Student: Which surface of the target does this binder cover?

Tutor: The target is a DUF721 domain-containing protein from the Bacteroidota/Chlorobiota group. The binder, with 92 residues and two helices, covers a largely hydrophobic face of the target's N-terminal helical region and part of the neighboring strands. Every structure and binding outcome here is a computational prediction, not an experimental measurement.

Student: The target sequence is: MNNNAQSLKQILSQYLKERGLENIVKEVSVPEVWEQMIGDRAAKVTKIIRFDNRQLIVEVSSPVWRTELRLRSEDIRAKINKALEGEVVREIIIR

The starting binder, our first reference, is: DSASDEESSAAEIAALRKELRMLEILLEDVEEAADDIEPALLQVIRGDDEYSYEEKRAKIKFNLEILEFLLKKRLQVEEEIEEVKEELKEAQ

Here is the predicted structure of the unmutated complex.
Amino acid sequence: MNNNAQSLKQILSQYLKERGLENIVKEVSVPEVWEQMIGDRAAKVTKIIRFDNRQLIVEVSSPVWRTELRLRSEDIRAKINKALEGEVVREIIIR
Amino acid sequence: DSASDEESSAAEIAALRKELRMLEILLEDVEEAADDIEPALLQVIRGDDEYSYEEKRAKIKFNLEILEFLLKKRLQVEEEIEEVKEELKEAQ
């Protein structure tokens, strides 16, 4: 089952790559990876507003978390890109 | 009886050929469904300003999940086709 799932994921990626759509899979995964990087508590006070042109825009309703996430934003960006194996996110804007 | 054995073999071959035809039709249907996913994705991606980021993302994820299911089904049907072809070869 696990080997089947990995083989199927490769088939999906190859299918999309042949059609020039491979980046879509990575881009739709950004919110989930973001939440993994910031943790459940921060996720409850954040909302992704937009992700286009490789720019991730996030609203943060807690001033303390907003300051914390701004300080960590470059680290978070690097970890997201490493997890997605590409330069998917160029910039994170915390508002 | 020799005549009865020939009729039984012919019936087995006919059943396998019917199954093969049905699987080939199914494969064609799955491939057509998968081909329809690309224009659906492009329609969402090229922008409809009426949808929020979360709505567009959900639509894209939904179409990708359908595509993944269809590609899995295609693989399964292709395997079944090869199995029936082997059975048909052995029956002939």

What does A34D+L67F do? The binder's Ala34 has a backbone hydrogen bond to target Tyr15, and its Leu67 rests against target Leu12, Tyr15 and Leu16.

Tutor: This mutant scores far below the reference and cannot be placed reliably on the target. A charge near Tyr15 or a bulky ring in that hydrophobic patch could be responsible.

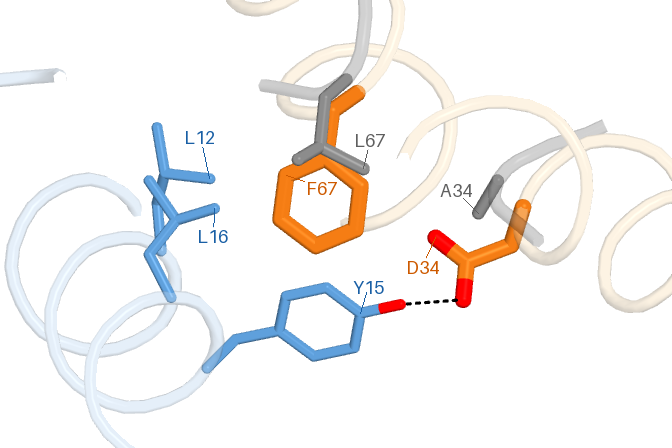
A34D+L67F near target Leu12, Tyr15 and Leu16, with old side chains gray, new ones orange and target residues blue. Each close-up shows one of several predicted models, with close polar atoms joined by dashes; the discussion ignores those that don't recur across predictions.

Student: And E68Y+L71S, in the binder's second helix? Glu68 touches target Leu12, while Leu71 meets target Ile11, Leu12 and Tyr15.

Tutor: The calculation strongly disfavors it, and no dependable binding arrangement emerges. Serine is probably too small and polar to replace leucine, although the tyrosine may contribute.

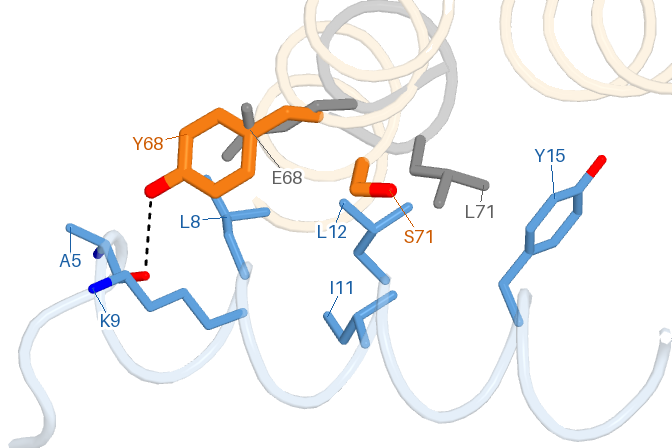
E68Y+L71S beside target Leu8, Ile11, Leu12 and Tyr15.

Student: L42I+E68W replaces that glutamate again, along with Leu42, which grazes target Leu21.

Tutor: It scores below the reference. Trp68 reaches target Leu8, Lys9 and Leu12, but Ile42 has no lasting contact. Elsewhere, binder Ile60 gains target Ile24 and binder Leu67 loses target Leu16, so the large ring may shift the fit.

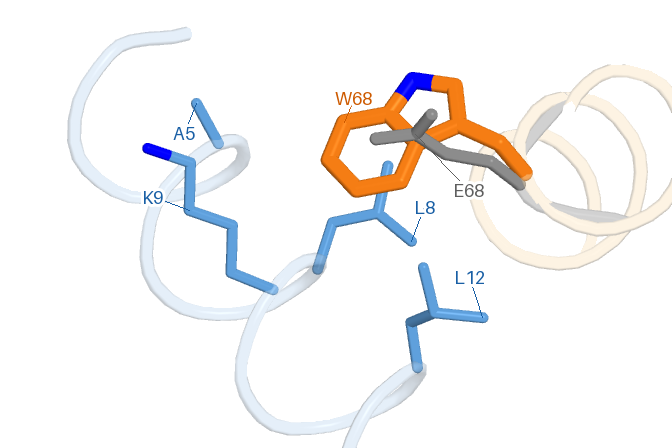
E68W with target Leu8, Lys9 and Leu12.

Student: What about Y53H+E54Q? Tyr53 sits among target Pro31, Ile48, Arg50 and Phe51, and Glu54 just brushes target Lys47.

Tutor: That pair is predicted to be very harmful, leaving the binder's placement uncertain. Histidine, smaller and more polar, may fill the site by the strands poorly.

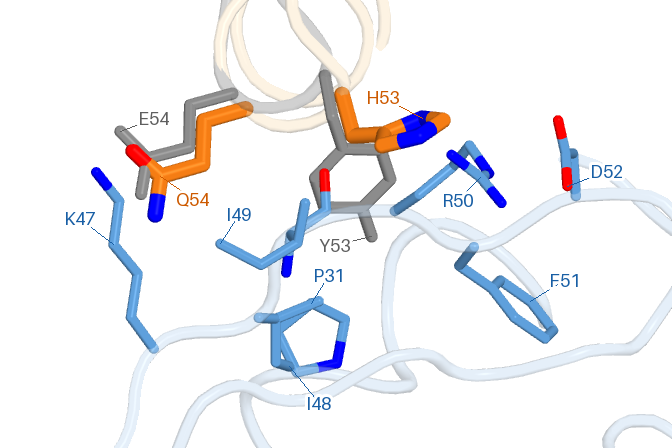
Y53H+E54Q laid onto the reference pose, near target Pro31, Lys47, Ile48, Arg50 and Phe51.

Student: V44T+Y53W puts a larger ring in that site and replaces Val44, which has no stable target contact.

Tutor: It scores about level with the reference and is not kept. Trp53 retains the tyrosine's partners and adds a hydrogen bond to the backbone of target Phe51, while Thr44 stays unengaged. The site seems to have room for tryptophan.

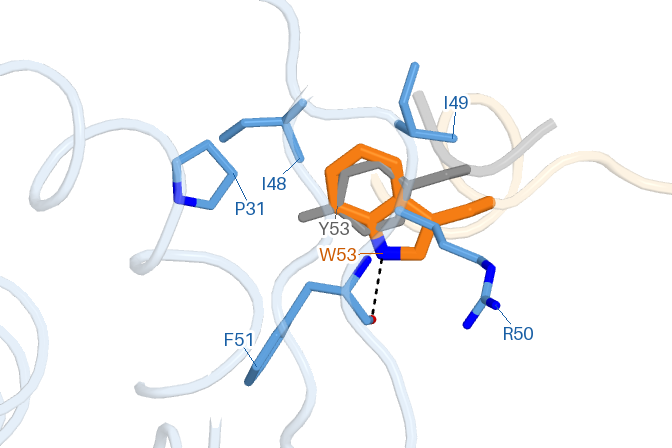
Y53W among target Pro31, Ile48, Arg50 and Phe51.

Student: How does R57V+L67Y fare? Arg57 lies against target Val28 and Pro31, hydrogen-bonds to the Val28 backbone and forms a salt bridge with target Glu32. Leu67 covers the patch around target Leu12.

Tutor: It is heavily disfavored, with no trustworthy model of the complex. Valine cannot reproduce arginine's polar interactions, and a ring at 67 may crowd the patch, but neither change is isolated.

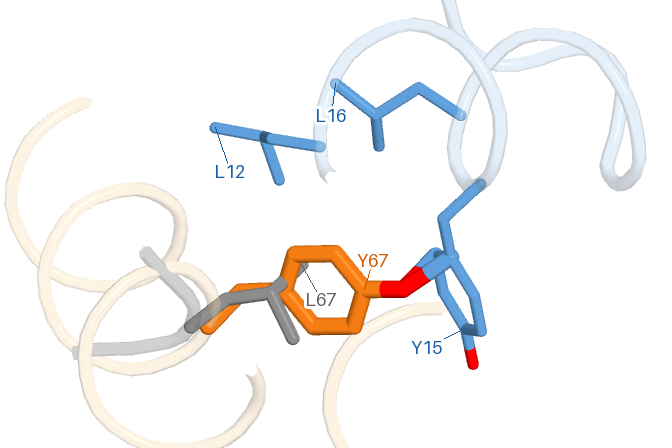
L67Y facing target Leu12, Tyr15 and Leu16.

Student: In the first helix, what of E38S+L42H? Glu38 has a salt bridge with target Arg19, and Leu42 only skims target Leu21.

Tutor: The calculation favors this mutant, which becomes the reference. Ser38 still touches Arg19, while His42 hydrogen-bonds to the Arg19 backbone and leans on Leu21. Binder Leu41, Tyr53 and Ile60 also gain target Leu21, Ile49 and Ile24, respectively. Perhaps the small serine lets the helix settle where histidine can reach.

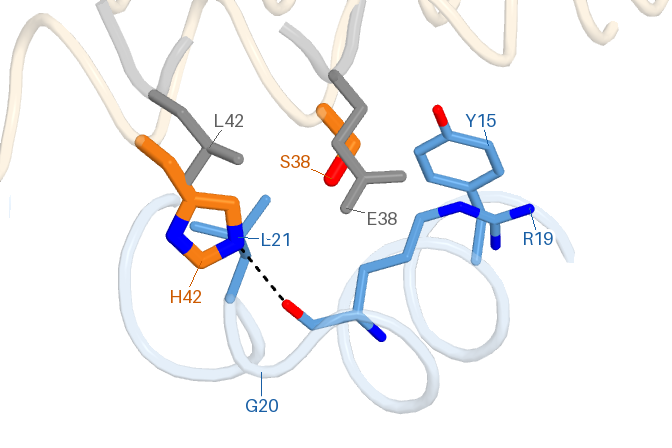
E38S+L42H alongside target Tyr15, Arg19, Gly20 and Leu21.

Student: From there, I37Y+L41I? Ile37 lightly touches target Tyr15, and Leu41 contacts target Leu21.

Tutor: It scores below the new reference. Ile41 keeps Leu21, but Tyr37 finds no steady partner. Binder Asp35 gains a hydrogen bond to Tyr15, while binder Tyr53 and Leu71 lose target Ile49 and Ile11, suggesting a less snug fit overall.

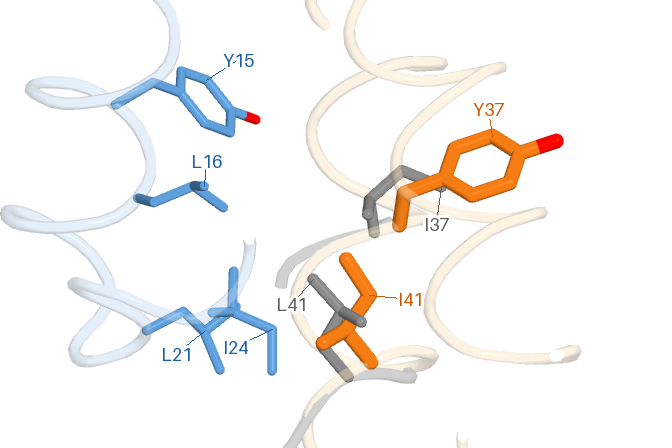
I37Y+L41I near target Tyr15, Leu16, Leu21 and Ile24.

Student: And S38R+E79T? Ser38 sits against target Arg19, and Glu79 has no persistent contact.

Tutor: This is predicted to be very harmful. Thr79 remains unengaged. Arg38 reaches target Leu21, while binder Leu41 and His42 both lose it, and the histidine's hydrogen bond goes too. The long arginine seems to displace its neighbors.

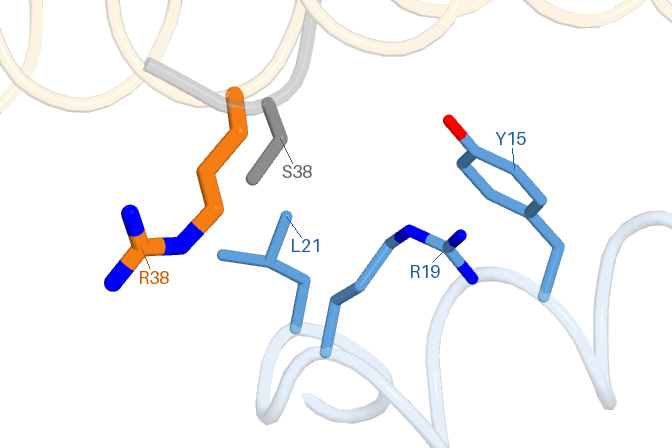
S38R with target Tyr15, Arg19 and Leu21.

Student: What happens with A34Y+Y53N? Ala34 has its backbone bond to target Tyr15, and Tyr53 spans target Pro31 and Ile48 through Phe51.

Tutor: It falls far below the reference, without a convincing bound position. Losing the aromatic surface at 53 is a plausible cause, as is added bulk at 34.

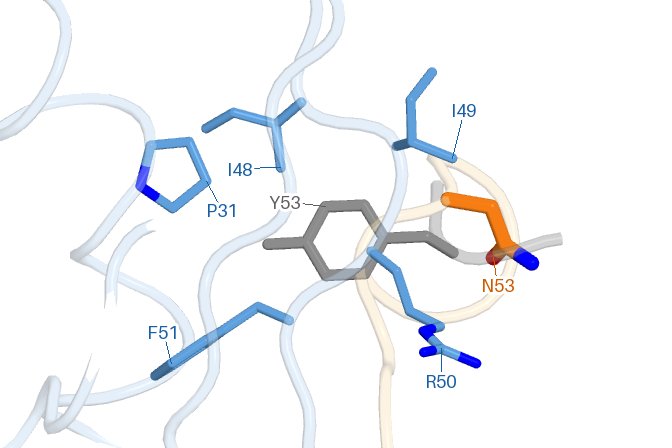
Y53N laid onto the reference pose, by target Pro31 and Ile48 through Phe51.

Student: D35E+L71E? Asp35 forms a salt bridge with target Arg19, and Leu71 lies on target Ile11 and Leu12.

Tutor: The calculation strongly disfavors it, and the binding geometry is unresolved. Burying a charge against those hydrophobic residues probably costs more than lengthening the acid at 35.

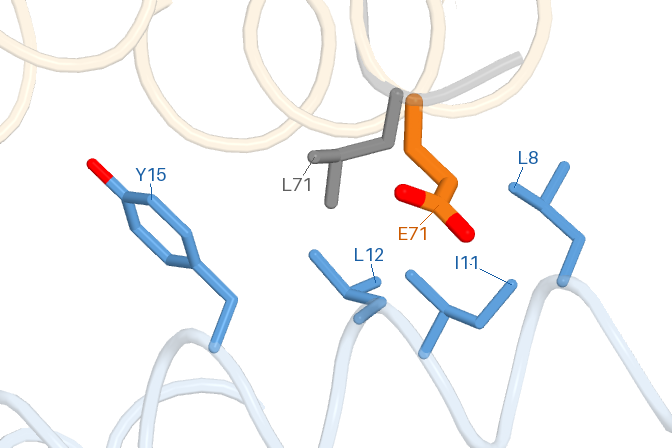
L71E laid onto the reference pose, near target Leu8, Ile11, Leu12 and Tyr15.

Student: L41I+Y53W combines changes we have met separately. Leu41 touches target Leu21, and Tyr53 occupies the site by the strands.

Tutor: It scores above the reference and replaces it. Ile41 holds Leu21, and Trp53 again bonds to the backbone of target Phe51, though it gives up target Ile49, and binder Leu64 loses target Leu16 and Ile24. The hydrogen bond may help, but neither change brings a gain in its earlier pairing, so neither gets sole credit.

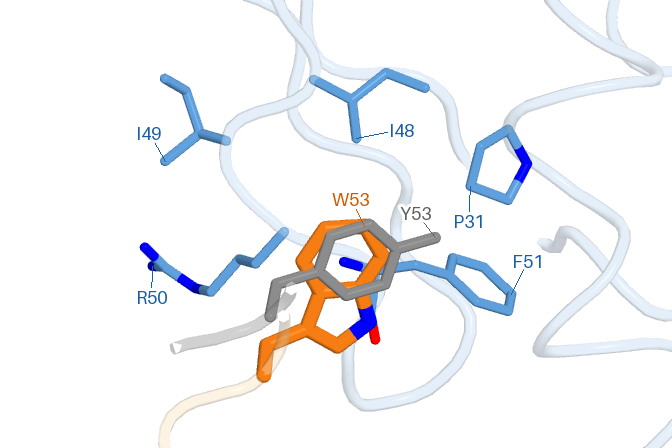
Y53W beside target Pro31, Ile48, Ile49, Arg50 and Phe51.

Student: How about S38Q+I45L? Ser38 now touches target Tyr15 and Arg19, with a backbone hydrogen bond to Tyr15, and Ile45 rests on target Ile24.

Tutor: It scores far lower. Gln38 bonds to the Arg19 backbone and reaches target Leu21, but binder His42 loses Leu21, and Leu45 hardly meets Ile24. As with arginine, a long side chain at 38 may compete with the histidine.

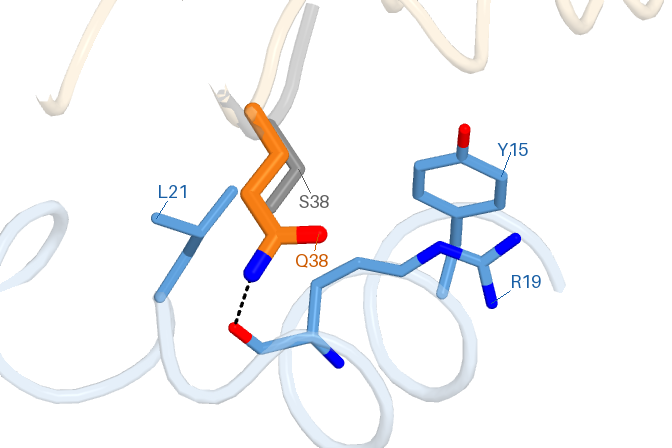
S38Q next to target Tyr15, Arg19 and Leu21.

Student: And K61E+L75F? Lys61 contacts target Val28 and pairs with target Glu32, while Leu75 covers target Leu8 and Ile11.

Tutor: The pair is predicted to be highly harmful, and no reliable complex results. Charge reversal probably turns attraction to Glu32 into repulsion, and phenylalanine may also fit badly.

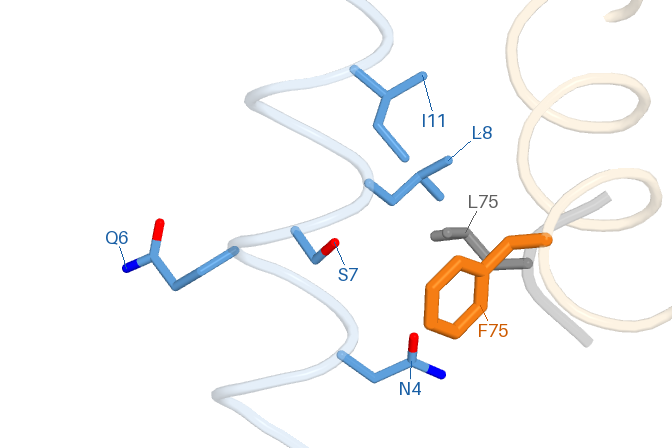
L75F near target Asn4, Ser7, Leu8 and Ile11.

Student: What does A10P+I45R do? Ala10 makes no regular target contact, and Ile45 lies against target Ile24.

Tutor: It is favored by the calculation, and both changes carry forward. Arg45 keeps Ile24 and adds a salt bridge to target Glu27, while binder Ile41 also gains Ile24. Pro10 stays off the interface, so arginine is the likelier contributor, offering both a hydrocarbon stem and a charged tip.

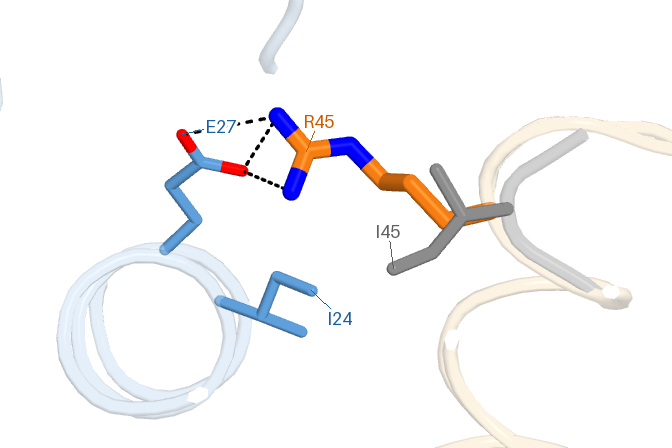
I45R with target Ile24 and Glu27.

Student: A3L+E68K? Ala3 is in a binder loop with no steady partner, and Glu68 now only grazes target Leu8.

Tutor: It is predicted to be harmless but no help, so the reference stays. Leu3 is unengaged, and Lys68 touches target Leu12, apparently to little effect.

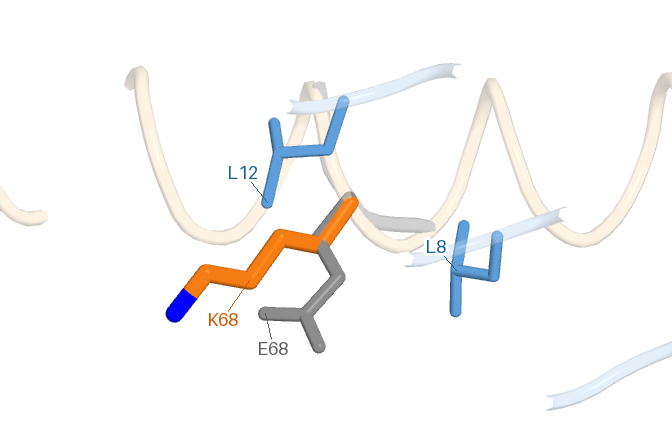
E68K near target Leu8 and Leu12.

Student: What about D5A+E32A? Neither Asp5 nor the binder's own Glu32 holds a target contact.

Tutor: It scores about the same and is not adopted. Neither alanine engages the target, which probably explains the indifference.

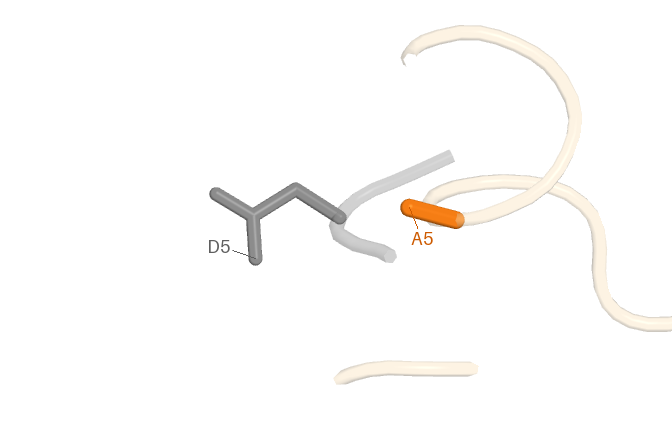
D5A with the old binder laid onto the new pose, and no target residue close enough to draw.

Student: And W53F+L75S? Trp53 fills the site by the strands and bonds to target Phe51, and Leu75 meets target Ser7, Leu8 and Ile11.

Tutor: The calculation disfavors it. Phe53 keeps the same neighbors but lacks the hydrogen bond, and Ser75 scarcely reaches Ile11. Binder Ser38 also loses target Tyr15. Either the missing bond or the reduced hydrophobic cover could account for the drop.

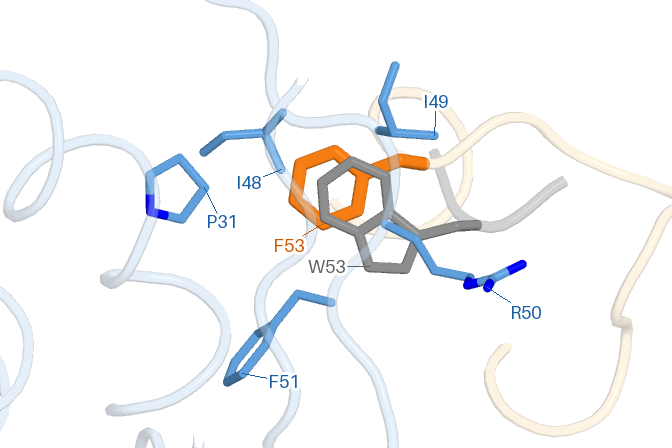
W53F among target Pro31, Ile48, Arg50 and Phe51.

Student: How does E68K+E79N score? Glu68 brushes target Leu8, and Glu79 is in faint contact with target Met1 and Asn4.

Tutor: On a par with the reference, which stands. Lys68 again meets target Leu12, and Asn79 has no lasting partner. Both positions appear peripheral.

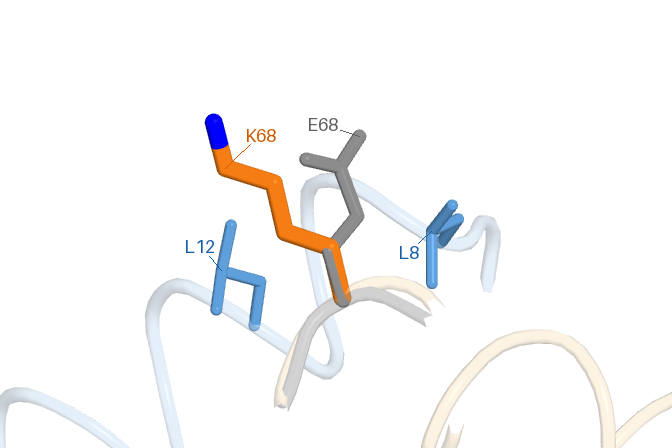
E68K beside target Leu8 and Leu12.

Student: Which design is best overall?

Tutor: The one carrying A10P+E38S+L41I+L42H+I45R+Y53W, which scores far above the start and has a confidently predicted interface. Its sequence is: DSASDEESSPAEIAALRKELRMLEILLEDVEEAADDISPAIHQVRRGDDEYSWEEKRAKIKFNLEILEFLLKKRLQVEEEIEEVKEELKEAQ

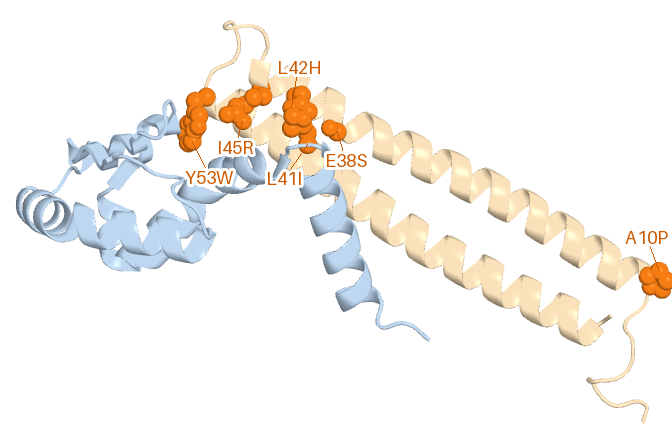
The whole final complex, with the target pale blue, the binder pale orange and side chains that differ from the start as orange spheres.

Student: So what does this target want from a binder?

Tutor: On the binder's second helix, the predictions favor an aliphatic stripe of Ile60, Leu64, Leu67, Leu71 and Leu75 along the target's hydrophobic face, from Val28 back to Leu8. They favor a large aromatic at 53, where tryptophan can bond to the backbone of target Phe51, and positive charges at 57 and 61 facing target Glu32.

On the first helix, they favor small residues at 34 and 38 near target Tyr15 and Arg19, an aliphatic at 41 against target Leu21, histidine at 42 for the Arg19 backbone, and arginine at 45 spanning target Ile24 and Glu27.

They disfavor mutants with rings at 67, polar residues at 71, serine or phenylalanine at 75, smaller residues at 53, long side chains at 38, or loss of the positive charge at 57 or 61. Because the changes come in pairs, each of these single-position preferences remains an inference.